# Minibinder design review: NadR/Ttd14 AAA domain

The target is a NadR/Ttd14 AAA domain-containing protein from Bacteroidota.

Target sequence: MLKSDSIRIAITGPESTGKSTLTEYLAGRFGGVFVPEYAREYIDQLSRDYCYEDILKIAQTQMQLEDAAAENSNIVFCDTELLVTKIWCDDKFGKCHDWILEELKKKKYGLVLLCNTDLPWEPDPQREDPDRREYLMGLYAEQTKLFYSNIIVVTGIGEERLQMAYDAVNKMIKQYSKL

Starting binder: QLSLKEAFRTFSRLFREYRKLYVENGGDEDVAKEYEKKLKETLGDSPKLYKYFTKQLKKAIKALKKQLKKQ

Structure prediction before any mutation:
């Protein structure tokens, strides 16, 4: 195996499933580079309501950050990926940008961690319907299988949830080092 | 004017340096502020990039502090 190959680990799933916390935890445990989710910051800084084209800009920016991380680290933890933006587009606009669809078909991750809805639902002005979280989880479960391989659903709460994710990453890293 | 890639590389480097120093020195709020200052100096006149990466660095440092205090 060439040392210049970079392994990307995607952390995905609906809101309120602890994606950012898990990404930060894994980066802390493995000392690697991580890519923060860009969408929340982009939306919070708009002086207007977001539109369909904003999701494309978010997706493109997220991938630019991911690619930059891969140039400088053998292991990259990605807080979200393009499927989040696809599901967002489909859910809010009934359609998705061709650029996102084409990039999803090309994207390869060494491991995809799908964060299950085991964590308690928390009220949030932008998260007003807990039944939506379960519905979206169904979409994520279906669509991760359509676009990705090597998927682990991260379940449980607290330290057990974190340990499950750590073990999955550790196993994947050990398998890559044998090559 | 810094590119997104250059700003991100700086963010990644500062986070890894802080993690190493924080773990080795038991945590220090002045270390966090010093790395925020370095990020501002590197980003220059790019206010949106500065706000974004500074916010992410603060969040990551806060998460790291929680993780280490449980031990």
């Amino acid at each position: 195996m060439l040392k210049s190959d970079s392994i990307r680990i995607a952390i995905t799933g609906p809101e309120s499933t602890g994606k950012s916390t898990l990404t930060e935890y894994l980066a802390g445990r493995f000392g690697g580079v991580f890519v923060p989710e860009y969408a929340r910051e982009y939306i919070d800084q708009l002086s207007r309501d977001y539109c369909y084209e904003d999701i494309l800009k978010i997706a493109q920016t997220q991938m630019q950050l991911e690619d930059a991380a891969a140039e400088n680290s053998n292991i990259v933890f990605c807080d979200t990926e393009l499927l989040v933006t696809k599901i967002w587009c489909d859910d809010k606009f009934g359609k998705c940008h061709d650029w996102i669809l084409e990039e999803l078909k090309k994207k390869k991750y060494g491991l995809v961690l799908l964060c299950n809805t085991d964590l308690p639902w928390e009220p949030d002005p932008q998260r007003e319907d807990p039944d939506r979280r379960e519905y979206l989880m169904g979409l994520y479960a279906e669509q991760t299988k359509l676009f990705y391989s090597n998927i682990i659903v991260v379940t449980g709460i607290g330290e057990e949830r974190l340990q499950m994710a750590y073990d999955a990453v550790n196993k994947m890293i050990k398998q890559y080092s044998k090559l | 004017q810094l590119s997104l890639k250059e700003a991100f590389r700086t963010f990644s480097r500062l986070f890894r340096e802080y993690r190493k120093l924080y773990v080795e020195n038991g945590g220090d709020e002045d270390v966090a502020k010093e790395y925020e200052k370095k990020l501002k100096e590197t980003l220059g006149d790019s206010p949106k990039l500065y706000k974004y990466f500074t916010k992410q660095l603060k969040k990551a440092i806060k998460a790291l502090k929680k993780q280490l205090k449980k031990q």

All structures and binding effects here are computed, not measured, and may be mistaken.

## The binder's first and third helices

The first candidate, F8D+Y52E, meets the starting design: predicted binding favors the start by a wide margin. Originally, binder Phe8 rests against the target's Val33, Val35, Leu65, Ala68 and Ala69, while binder Tyr52 lies against Tyr38, Glu41 and Leu65 and hydrogen-bonds to the Pro36 backbone. The variant has no reliable placement. Acids probably suit neither the greasy patch nor the neighborhood of Glu41, though their effects cannot be separated.

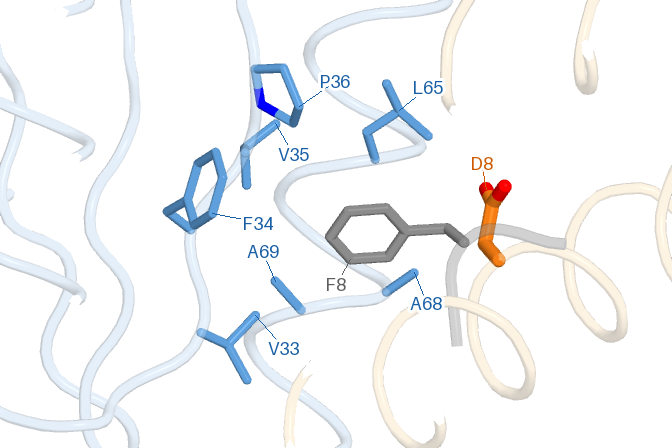
F8D overlaid on the earlier pose near target Val35, Leu65 and Ala68, with the old side chain gray, the new one orange and target residues blue. These views use one predicted model apiece and draw its polar contacts as dashes; the description keeps to bonds found in a majority of the models.

Once A60S+A63P+Q67I is made, the predicted interaction is severely undermined. The original residues, all on the binder's third helix, touch target Phe34, Glu24 and Tyr25, respectively; afterward, the binding mode is uncertain. Proline can disrupt a helix, making it a suspect, but either companion edit could contribute.

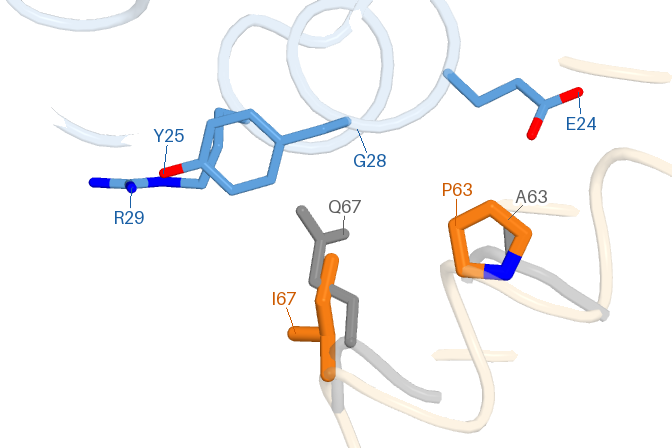
Q67I and A63P overlaid on the earlier pose beside target Glu24, Tyr25, Gly28 and Arg29.

Modelled engagement of the target by the F15L+R19L variant wanes. On the first helix, Phe15 originally contacts target Phe34, and Arg19 hydrogen-bonds to the target's Gly28 backbone. Leucine supplies neither an aromatic ring nor a side-chain donor, which may explain why no dependable pose emerges.

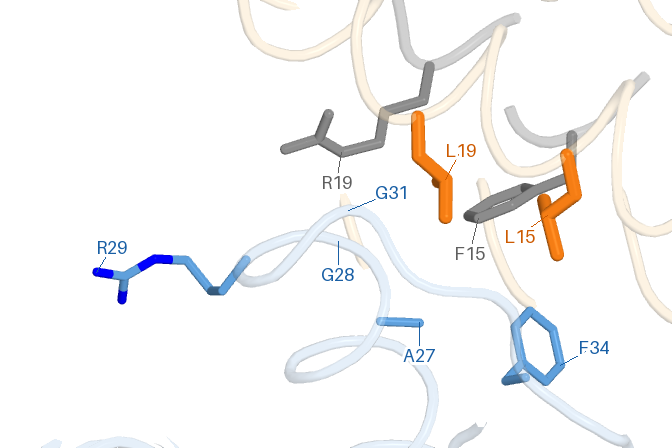
R19L and F15L near target Gly28 and Phe34.

With Y52R+K55R+A60H, predicted affinity falls steeply, and the model again cannot place the binder with confidence. The edits remove the Tyr52 ring, alter the lysine that pairs with target Glu41 and Asp44, and put bulk against target Phe34. Any could be responsible, so the starting design remains the current lead.

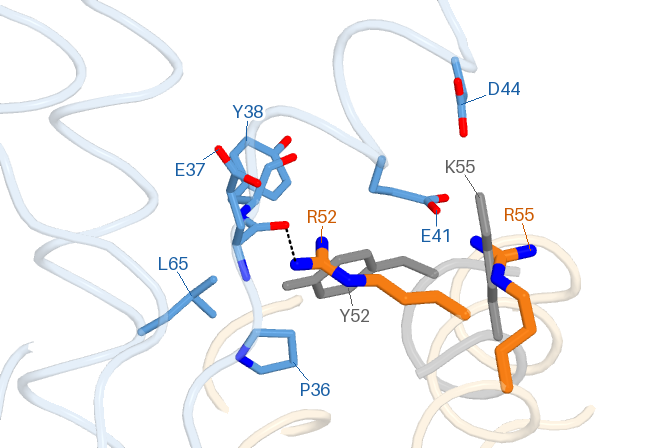
Y52R and K55R near target Pro36, Tyr38, Glu41 and Asp44.

## Around target Glu24, Phe34 and Leu65

The takeaway for K59R is that predicted binding improves greatly. Lys59, on the binder's third helix, only grazes target Glu24, whereas arginine lies against it and forms a salt bridge. Its longer reach and broad charged group probably make the pairing easier. Elsewhere, binder Arg16 and Arg19 gain hydrogen bonds to the target backbone, while Lys5 loses its salt bridge to target Glu71. This candidate becomes the current lead.

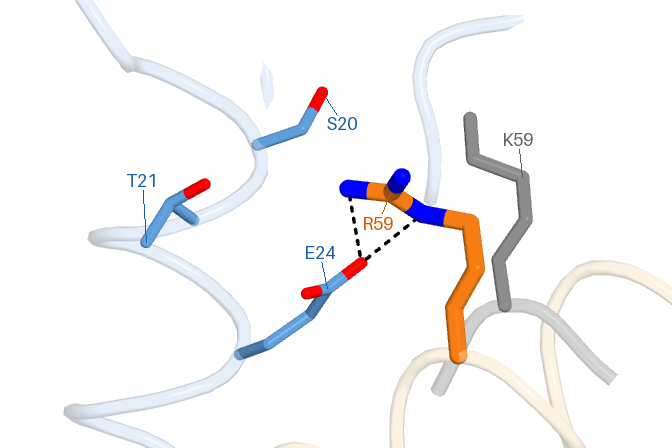
K59R beside target Ser20, Thr21 and Glu24.

The call for F15M is that predicted binding is sharply down. In the current lead, binder Phe15 touches target Ala27 and Phe34; methionine keeps no lasting contact, and neighboring contacts made by binder Arg19 also disappear. As the earlier leucine variant hinted, this site seems to need a ring, with hydrophobicity alone being insufficient.

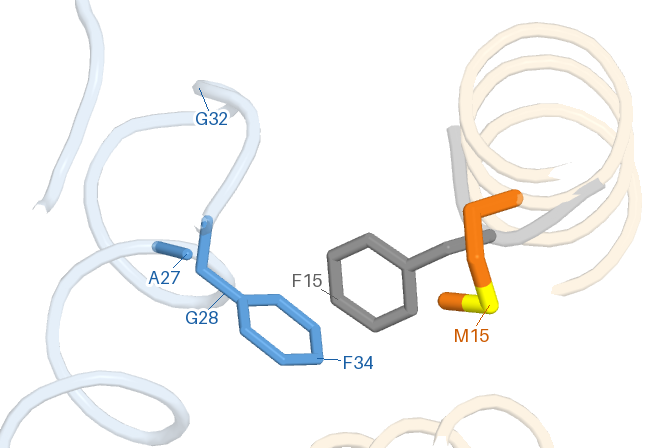
F15M near target Ala27, Gly28 and Phe34.

Comparing F8M+Q67A+K70E with the current lead, the predicted advantage goes to the variant. Binder Met8 keeps phenylalanine's contacts with target Val35, Pro36, Leu65 and Ala68, losing Ala69. Ala67 still touches target Tyr25 and Arg29. Glu70, however, replaces a salt bridge to target Glu159 with a potentially repulsive pairing. The contacts do not explain the gain, and no single edit can be credited. All three carry forward.

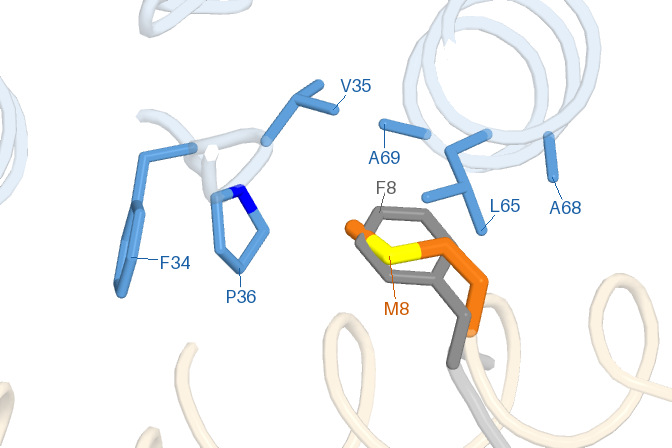
F8M among target Val35, Pro36, Leu65 and Ala68.

Once A60S is made on its own, the modelled interaction is badly weakened. Binder Ala60 sits against target Phe34, but serine only brushes that ring and Glu24. A hydroxyl in this close, nonpolar contact probably gives up water without finding a good partner. This edit may also have contributed to the earlier loss with A60S+A63P+Q67I.

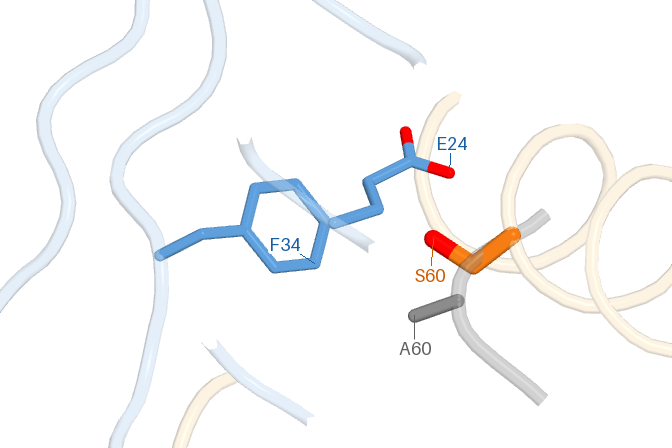
A60S near target Glu24 and Phe34.

## Beside target Val33 and Asn72

Predicted engagement by the S12V variant persists essentially unchanged. Ser12, on the binder's first helix, touches target Val33 and Asn72; valine keeps Asn72 and trades Val33 for Ala69. Other contacts shift in both directions. The hydroxyl appears dispensable, but with no clear gain the current lead keeps serine.

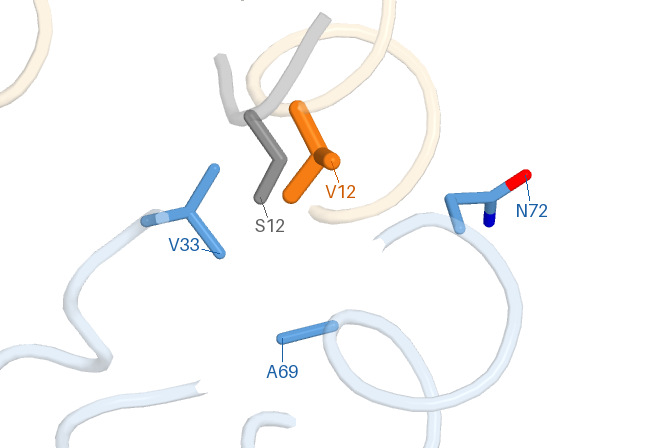
S12V among target Val33, Ala69 and Asn72.

With S12E, expected affinity drops substantially. Glutamate retains the contact with target Val33 but loses Asn72, and binder Leu4 parts from target Tyr38. Either its length or its charge could be at odds with this partly nonpolar site.

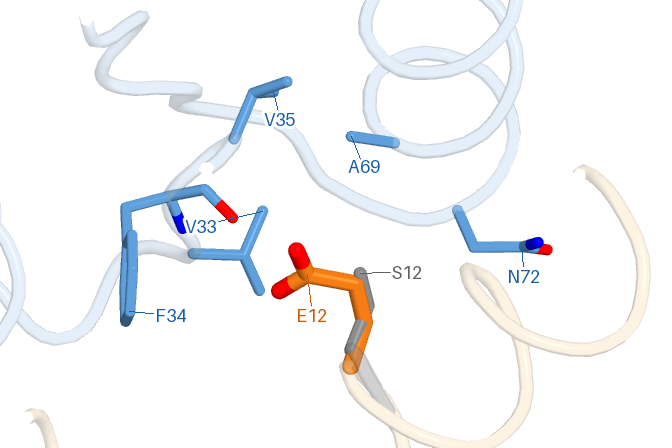
S12E near target Val33, Val35 and Asn72.

For S12D, the takeaway is that predicted binding deteriorates severely. Aspartate touches target Val33 and Ala69 but loses the same Asn72 and Tyr38 contacts. Since the shorter acid also suffers while valine is tolerated, the likelier problem is partly burying a negative charge.

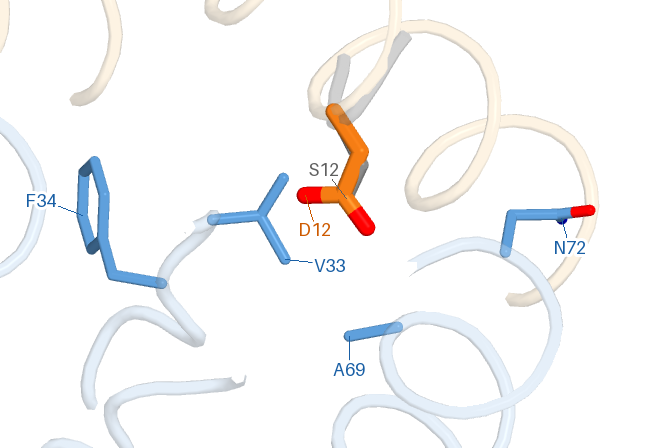
S12D near target Val33, Ala69 and Asn72.

## The rim and the central contacts

On K48F, the computed call is that binding is down. Binder Lys48 lies just within reach of target Glu41 and Gln45, while phenylalanine settles against Tyr38 and Gln45. Further contacts appear elsewhere, so the contacts do not account for the decline. Losing a positive charge near an acidic surface is one possible cause.

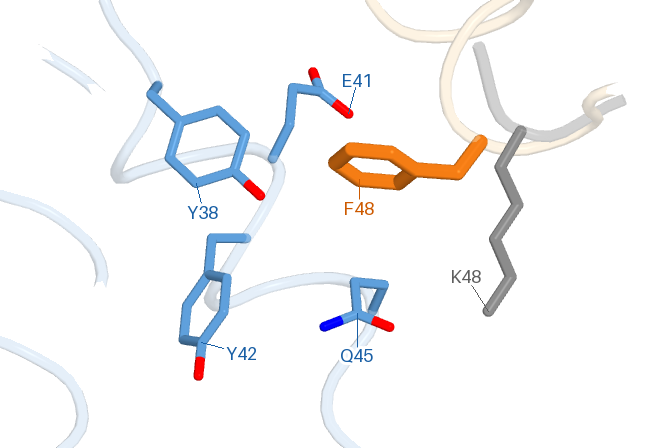
K48F near target Tyr38, Glu41 and Gln45.

Between M8I+R59Y and the current lead, the prediction strongly favors the lead. The variant has no trustworthy pose. Tyrosine cannot reproduce Arg59's salt bridge to target Glu24, and branched isoleucine may fit the target's Val35–Leu65 patch less well than flexible methionine. The earlier K59R result casts suspicion on the lost arginine, but neither edit is isolated.

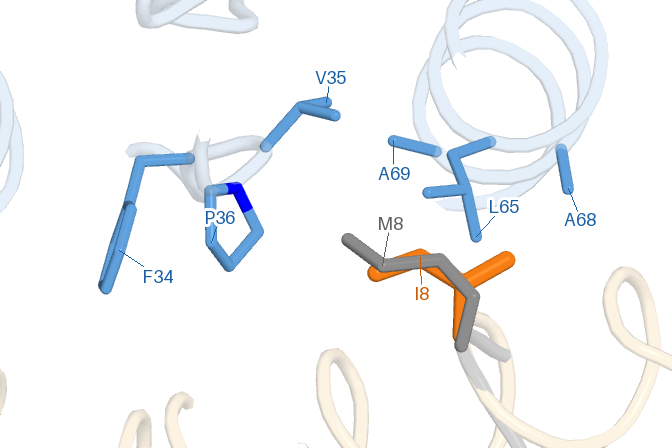
M8I near target Val35, Pro36, Leu65 and Ala68.

Once F15Y+K66R is made, the predicted interaction is strengthened. Binder Tyr15 keeps the ring against target Phe34, adds contacts with Ala27 and Val33, and hydrogen-bonds to the Gly28 backbone. On the third helix, Arg66 forms a salt bridge with target Glu159, where lysine had no persistent partner. Both changes plausibly help, though their shares are unknown, and both enter the current lead.

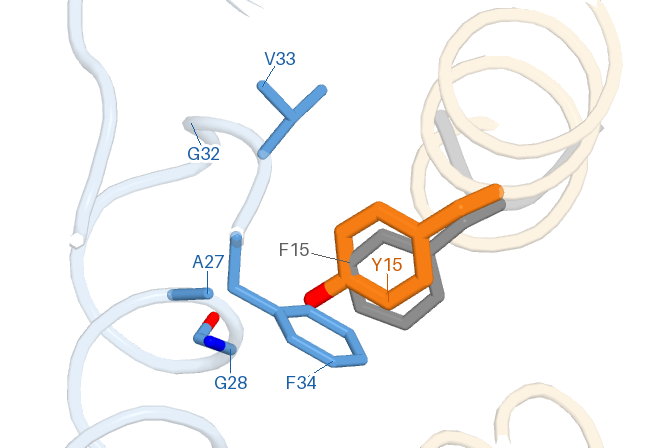
F15Y beside target Ala27, Gly28, Val33 and Phe34.

Computed engagement by the K5E variant stays about level. Near the start of the binder's first helix, a lysine contact with target Ala68 gives way to a glutamate contact with Gln64. Tolerance of a charge reversal suggests a peripheral position. The current lead retains Lys5.

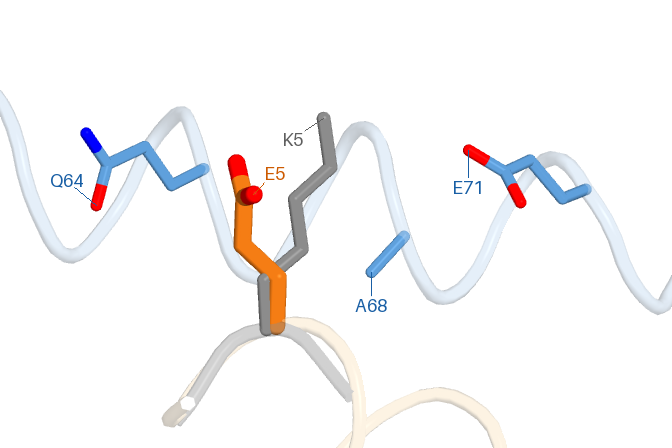
K5E near target Gln64, Ala68 and Glu71.

With F11Y+L68M, predicted affinity falls a long way. Binder Phe11 rests on target Phe34, whereas tyrosine scarcely reaches it, and Met68 loses leucine's marginal contact with target Gly28. Binder Tyr15 also loses its Ala27 contact and Gly28 hydrogen bond. The added hydroxyl may disturb the aromatic cluster, but L68M could share the blame.

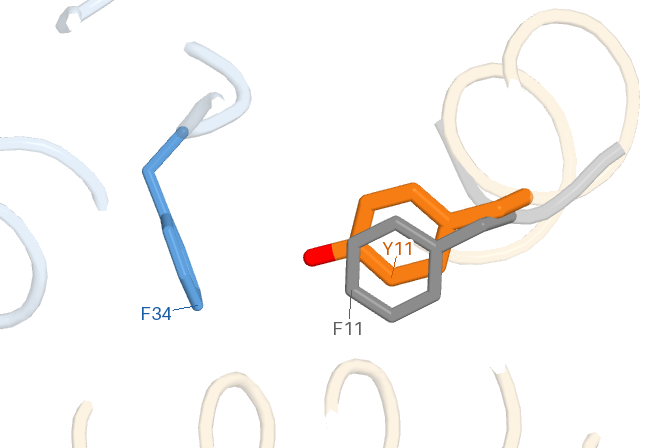
F11Y beside target Phe34.

## What the target wants

The best design overall carries F8M+F15Y+K59R+K66R+Q67A+K70E. It is predicted to bind far better than the start, with a confidently modelled interface.

Final binder: QLSLKEAMRTFSRLYREYRKLYVENGGDEDVAKEYEKKLKETLGDSPKLYKYFTKQLKRAIKALKRALKEQ

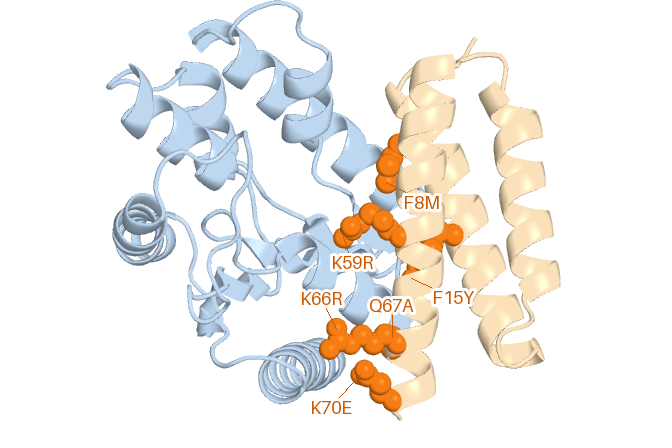
The final complex, with the target pale blue, the binder pale orange and side chains that differ from the start as orange spheres.

The predictions favor a nonpolar center around target Phe34, made from binder Phe11, an aromatic ring at position 15 and a small alanine at 60. Tyrosine at 15 also reaches the target's Gly28 backbone, as does binder Arg19. The target's Val35–Leu65 patch accommodates methionine or phenylalanine at binder position 8, while binder Tyr52 covers target Pro36 and Tyr38. Position 12 accepts a small, uncharged side chain.

Around that center, the predictions favor arginines facing target acids. Binder Arg59 against Glu24 is the best-supported gain; Arg66 against Glu159 is supported only together with F15Y, and Arg9 pairs with Glu71. Binder position 5 appears permissive, and Glu70 has no demonstrated benefit of its own.

The models argue against acids at binder position 12, methionine at 15, serine at 60 and phenylalanine at 48. Acids at 8 and 52, proline at 63 and tyrosine at 11 or 59 also warrant caution, although each appears only alongside other edits.